The target is the small subunit of phenylpropionate dioxygenase from leotiomyceta, possibly a single domain of it.

Target sequence: MAQATSDHELIRNCIARYCIGIDLRDWNTFSNAFLDNVKTWVGNLQTQHALTTQLIELTGDKTAQVTTYGKAIHFGVGKDEGKCVTAWGIYQDKLVKGIFNGQEDWRIAERKVTNQAPFSGDLSLIQI

Starting nanobody, numbered sequentially along the chain: QVQLVESGGGLVQPGGSLRLSCAASGSSIINVLVGWYRQAPGEQRESVASMLNPDNIKYADSVKGRFTISRDNAKNTVALQMNSLKPEDTAVYYCHALYYILLGFAHYWGQGTQVTVSS

Predicted structure:
Amino acid sequence: MAQATSDHELIRNCIARYCIGIDLRDWNTFSNAFLDNVKTWVGNLQTQHALTTQLIELTGDKTAQVTTYGKAIHFGVGKDEGKCVTAWGIYQDKLVKGIFNGQEDWRIAERKVTNQAPFSGDLSLIQI
Amino acid sequence: QVQLVESGGGLVQPGGSLRLSCAASGSSIINVLVGWYRQAPGEQRESVASMLNPDNIKYADSVKGRFTISRDNAKNTVALQMNSLKPEDTAVYYCHALYYILLGFAHYWGQGTQVTVSS
Repeated sequence: MAQATSDHELIRNCIARYCIGIDLRDWNTFSNAFLDNVKTWVGNLQTQHALTTQLIELTGDKTAQVTTYGKAIHFGVGKDEGKCVTAWGIYQDKLVKGIFNGQEDWRIAERKVTNQAPFSGDLSLIQI
Repeated sequence: QVQLVESGGGLVQPGGSLRLSCAASGSSIINVLVGWYRQAPGEQRESVASMLNPDNIKYADSVKGRFTISRDNAKNTVALQMNSLKPEDTAVYYCHALYYILLGFAHYWGQGTQVTVSS
């Protein structure tokens, strides 16, 4: 039989579903990152959520805490093509293990987002 | 959840001064784009001042030289010092903050504080 997927691998994939879901507008994948329903993404800009430095800590049999650095690059479209603005984030996540879609997996139960640095690039893309 | 509460509005004579303050709660304003907007009756809400950091501060042309935005990250507050006030400055003033959160860039607004400049 195949080796069971490790908790670290499942947790990493869970956090990736957040980024991939948003960047590709795949709302089924996006919703499978979270324990509870999350409001619909409202941004119109093309995005890339680039996750980098990450520390995964198992805190119990079915719980984990994860710290991840993330760059959220937002690209202008149409008349704003060629402009971009980047948010610099730290995600502090609490995850829980359970049975989801008939499989043992992990979901984000809580996320705190910290703005690690001032936004960079063209603020006109996000100002009113 | 971020909440913004303004204070410091009131009635003042032309040429006078007021200082508006905005207390943010629920999240730190460090690295957040903060600002002040105003709206007079029957008018569109307009940007008055915005500040990302000391190197990125913008003012509406109508208030340059008279108004100063500042922030105190330790107290989690934003302020607008308004000098040489004119009747044209009469409006409801709104504190504004632009955060990056789970769902992307999010705009938060206070409930507004009335500033009335009249003789």

All structures and outcomes here come from computed predictions, and none reflects a measured affinity.

## Mutant 1: position 30

Changing I to S at position 30 in CDR1 gives a predicted binder about equal to the starting nanobody. Both side chains only graze the target's N115, so the larger hydrophobic one appears to contribute little. The starting design remains the parent sequence.

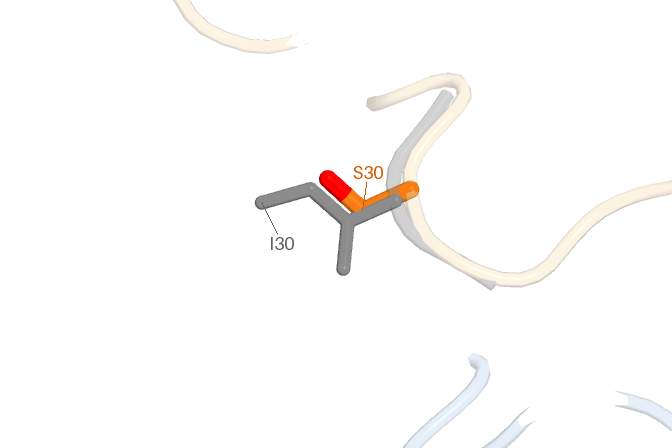
I to S at position 30, with no target residue near enough to draw; close-ups show the old side chain in gray, the new in orange and target residues in blue. Each close-up shows one of several predicted models, with close polar atoms joined by dashes; the description keeps to bonds found in a majority of the models.

## Mutant 2: positions 56 and 98

This mutant combines N to R at position 56 in CDR2 with L to T at position 98 in CDR3. It is a better predicted binder and becomes the parent sequence.

Where N56 hardly reached the target's L123, the longer R56 packs against it and hydrogen-bonds to the backbone of target G121. L98 rested on target I126, whereas T98 only brushes it and F119. Elsewhere, the binder's L33 gains contact with I126 and its Y100 packs and hydrogen-bonds with target Y91, while its H107 loses a hydrogen bond to the I126 backbone. Neither replacement can be credited alone.

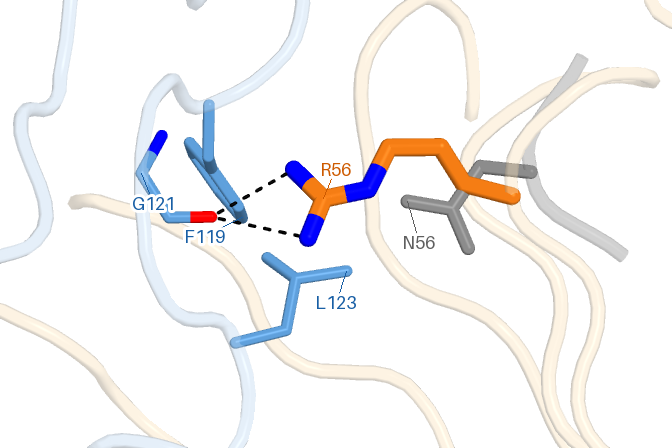
N to R at position 56, with target F119, G121 and L123.

## Mutant 3: position 101

With I to D at position 101 in CDR3, the nanobody is a better predicted binder, and the replacement is kept. I101 skimmed the target's V113, and D101 skims V113 and Y18. The binder's Y100 also loses its hydrogen bond to target Y91. These contacts do not explain the gain.

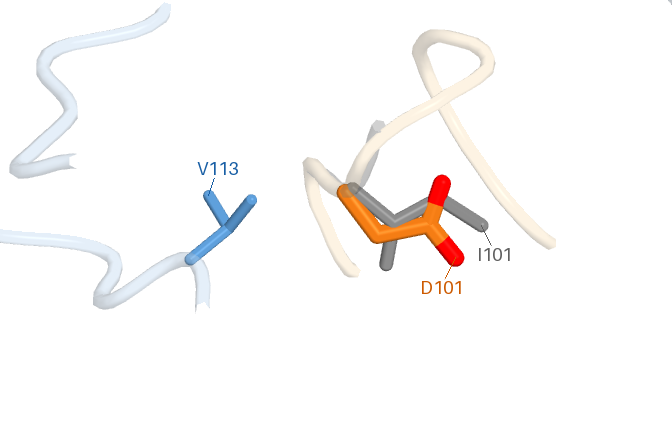
I to D at position 101, with target V113.

## Mutant 4: position 98

Replacing T with M at position 98 makes a poorer predicted binder, so T98 stays. Methionine packs on the target's I126, which threonine hardly touched, but the binder's L33 loses its own contact there. A longer side chain may disturb the neighboring packing more than it adds to it.

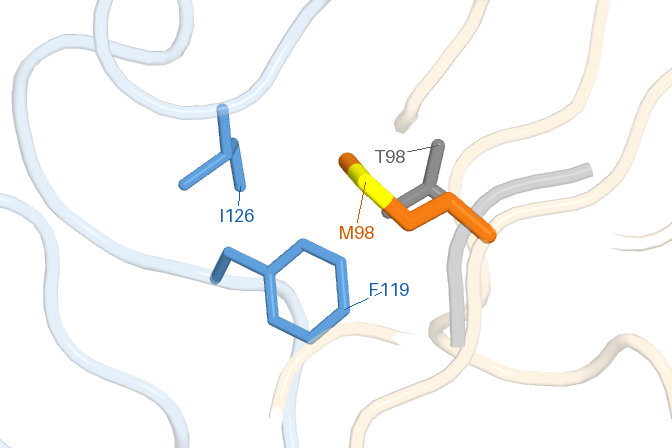
T to M at position 98, with target F119 and I126.

## Mutant 5: position 105

The mutant with F to K at position 105 in CDR3 is a far poorer predicted binder and is discarded. F105 lies against a largely hydrophobic patch formed by the target's H74, V85, A87, F119 and I126. Lysine retains only I126, and the binder's L102 also loses target F34. Small packing gains by the binder's T98 and L103 do not compensate. A flexible, charged chain probably cannot cover this patch as a flat, nonpolar ring does.

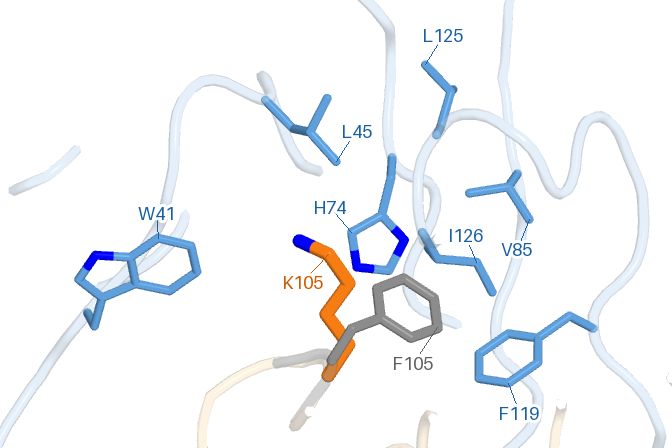
F to K at position 105, with target residues including H74, V85, F119 and I126.

## Mutant 6: positions 30 and 31

Pairing I to S at position 30 with N to W at position 31 yields a poorer predicted binder, and neither is kept. S30 makes no lasting target contact. N31 hydrogen-bonded to the backbone of target N115 and Q116; W31 packs along the stretch from N115 to P118 but loses those bonds. Since S30 alone was neutral in the starting design, the tryptophan is the likelier cause. Exposed backbone here seems to favor a small polar partner.

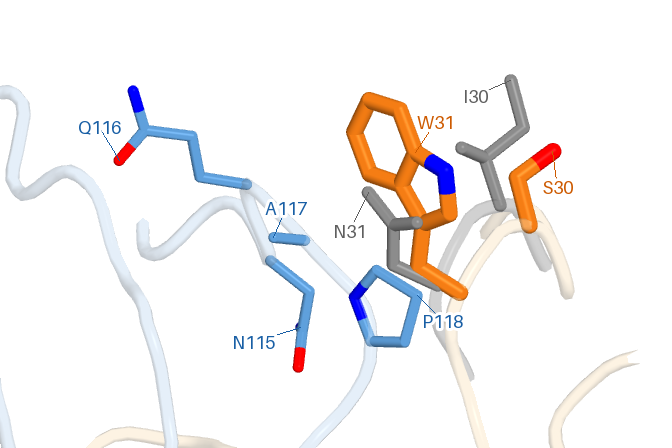
N to W at position 31, made alongside I to S at position 30, with target N115, Q116, A117 and P118.

## Mutant 7: position 100

A poorer predicted binder results from Y to M at position 100 in CDR3, leaving the parent sequence unchanged. Y100 hydrogen-bonds to the target's H49 and packs on A72, H74, A87 and F119. Methionine keeps H74, A87 and a backbone hydrogen bond to target N115, but loses the rest. Tyrosine probably suits this site because it offers both a broad ring and a polar tip.

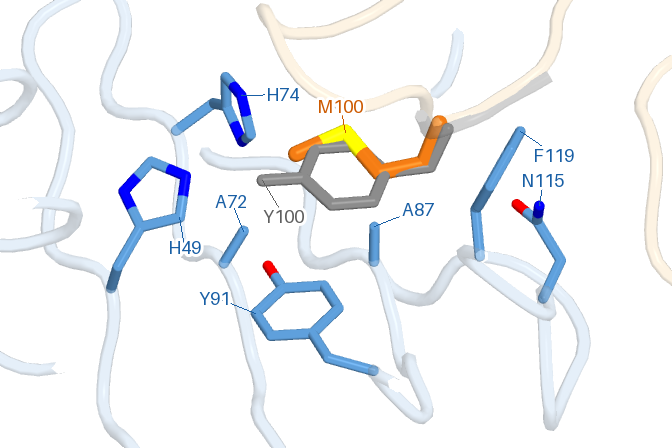
Y to M at position 100, with target residues including H49, A72, H74, A87 and F119.

## Mutant 8: position 105

Changing F to Y at position 105 produces a poorer predicted binder, and F105 is retained. Tyrosine packs on the same target residues, so lost contacts do not explain the result. Its hydroxyl gains no hydrogen bond to the target and may be costly to bury. Together with the lysine mutant, this suggests that the patch prefers a wholly nonpolar side chain.

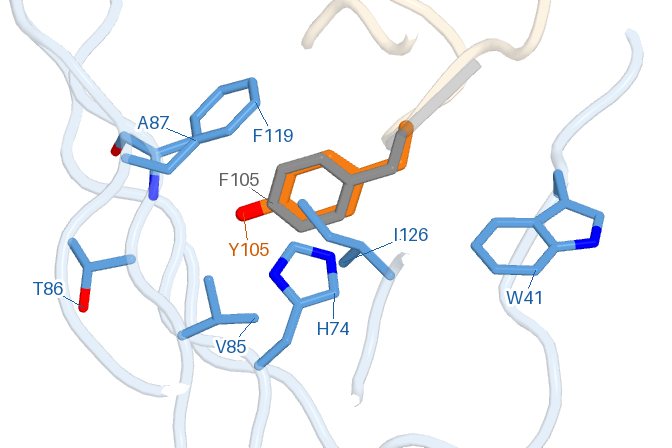
F to Y at position 105, with target residues including H74, V85, A87, F119 and I126.

## Mutant 9: position 33

With L to K at position 33 in CDR1, the mutant is neither a better nor a poorer predicted binder, and L33 stays. Leucine packed on the target's F119, I126 and Q127, while lysine keeps only F119. A hydrogen bond to Q127 passes from the binder's S50 to its Y37. This region appears able to absorb some rearrangement.

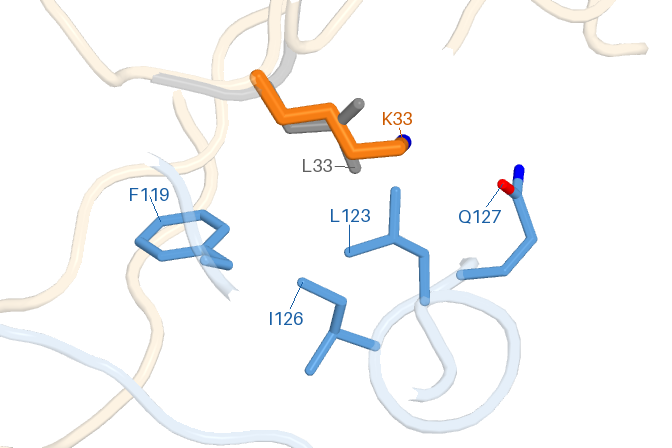
L to K at position 33, with target F119, L123, I126 and Q127.

## Mutant 10: positions 30 and 100

Here I to L at position 30 accompanies Y to I at position 100. The result is a far poorer predicted binder, and both replacements are dropped.

L30 grazes the target's N115 just as I30 did. I100 keeps the backbone bond to N115 and packs on target A87, V113 and F119, but loses A72, H74 and the hydrogen bond to H49. The pair is not separated, though the methionine mutant points to the missing tyrosine as the likelier cause.

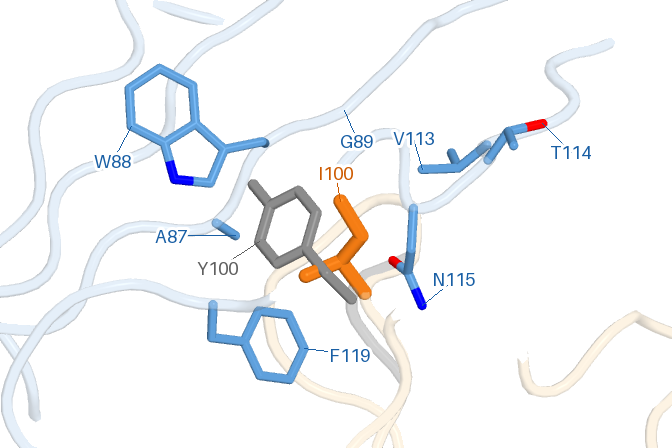
Y to I at position 100, with target residues including A87, V113, N115 and F119.

## Mutant 11: position 103

Replacing L with Y at position 103 in CDR3 gives a comparable predicted binder, so the parent sequence stands. Both residues pack on the target's K39. The mutant adds a hydrogen bond between its backbone and that of target V42, an interaction that needs no aromatic ring and brings no clear gain here.

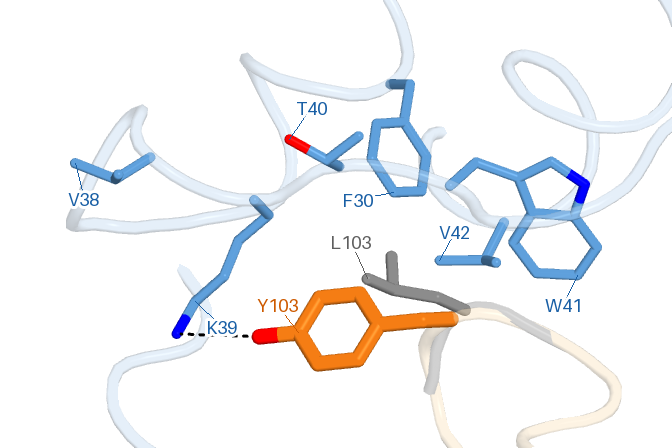
L to Y at position 103, with target residues including K39 and V42.

## Mutant 12: position 102

The mutant carrying L to I at position 102 in CDR3 is an equally good predicted binder and is not carried forward. The backbone hydrogen bond to the target's Y18 survives, as does packing on F34, while side-chain contact shifts from Y18 to target R111. Either branching pattern seems acceptable.

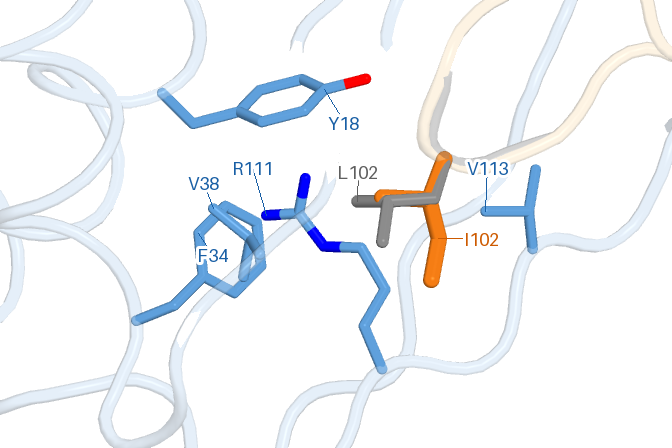
L to I at position 102, with target residues including Y18, F34 and R111.

## Mutant 13: position 32

Changing V to A at position 32 in CDR1 makes a better predicted binder, which becomes the parent sequence. Neither residue contacts the target consistently, and the binder's Y100 loses its packing on target F119. The contacts offer no explanation, although an indirect effect on loop shape is possible.

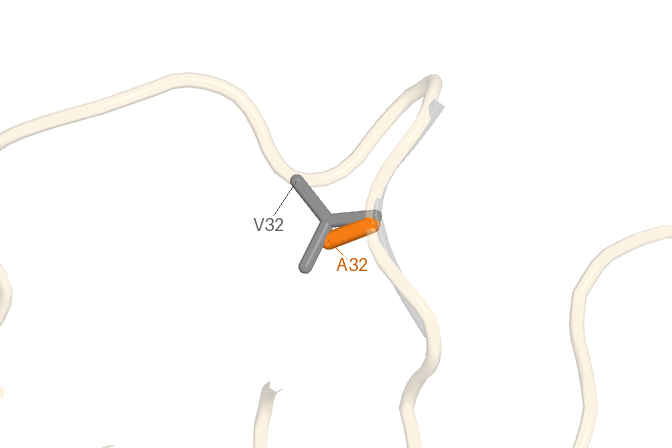
V to A at position 32, with no target residue near enough to draw.

## Mutant 14: positions 98 and 101

Combining T to L at position 98 with D to Y at position 101 gives a poorer predicted binder, so T98 and D101 remain. L98 packs on the target's F119 and I126, while the binder's L33 moves from I126 to Q127, and its L103 from target K39 to T40. Y101, like D101, only brushes target Y18 and V113. The displacement of L33 echoes the M98 mutant, but either replacement could be responsible.

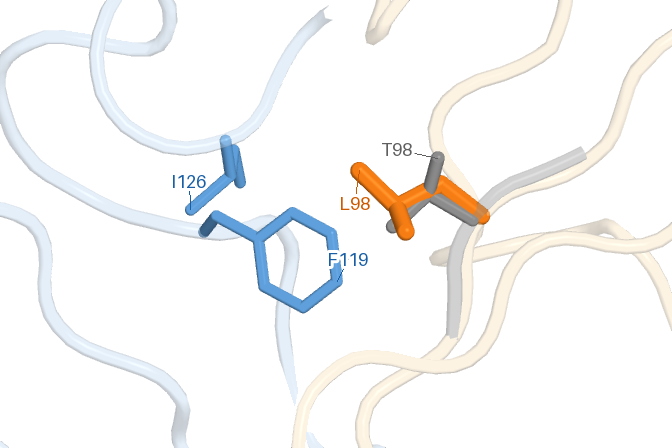
T to L at position 98, with target F119 and I126.

## Mutant 15: position 102

With L to W at position 102, the nanobody is much the same as a predicted binder, and L102 stays. In the current parent sequence, leucine packs on the target's F34, K39 and R111. Tryptophan gives up K39, adds Y18, V38, Y91 and V113, and keeps the backbone bond to Y18. The binder's Y100 gains hydrogen bonds to target Y18 and Y91, while its L103 loses a backbone bond to V42. There appears to be room for bulk, but no net reward.

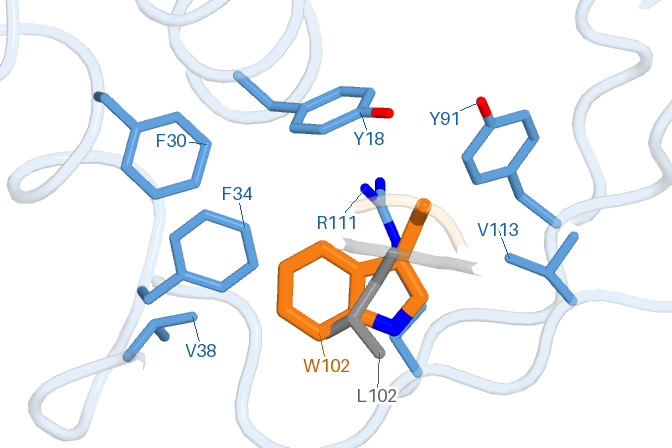
L to W at position 102, with target residues including Y18, F34, V38, Y91, R111 and V113.

## Mutant 16: position 104

Replacing G with S at position 104 in CDR3 leaves a poorer predicted binder, so glycine is kept. G104 lightly touches the target's W41 and V42, whereas serine packs on W41 and hydrogen-bonds to its backbone. However, the binder's L102 and L103 both lose target K39, and L103 loses its backbone bond to V42. Glycine may permit a loop shape that positions these neighbors well.

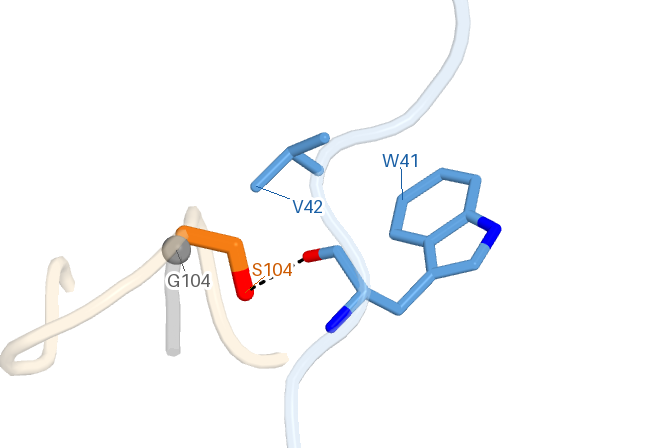
G to S at position 104, with target W41 and V42.

## What this target wants

The best design is mutant 13, a far better predicted binder than the start, with a confidently modelled interface. It carries V to A at position 32, N to R at position 56, L to T at position 98 and I to D at position 101.

Final sequence: QVQLVESGGGLVQPGGSLRLSCAASGSSIINALVGWYRQAPGEQRESVASMLNPDRIKYADSVKGRFTISRDNAKNTVALQMNSLKPEDTAVYYCHATYYDLLGFAHYWGQGTQVTVSS

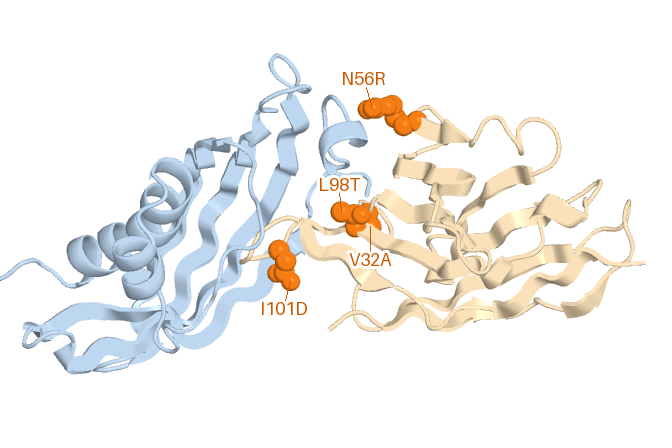
The final complex, with the target in pale blue, the binder in pale orange and side chains that differ from the start as orange spheres.

The predictions favor an interface built on two aromatic CDR3 residues: F105, a nonpolar ring against the target's V85, A87, F119 and I126, and Y100, whose ring meets target A72 and H74 and whose hydroxyl can reach H49. They also favor a small polar N31 facing the backbone of target N115 and Q116, and glycine at binder position 104.

R56, which reaches the backbone of target G121, is favored together with a compact T98. The binder's A32 and D101 each help for reasons the contacts leave open. Its L52, H107 and W109 pack on the target's C-terminal region but are untested, while positions 30, 33, 102 and 103 tolerate the single replacements tried there.

The predictions disfavor charge or a hydroxyl at binder position 105, an aliphatic residue at 100, and probably bulk at 31 or 98. They also caution against judging a replacement by its own new contacts, since its neighbors may lose theirs.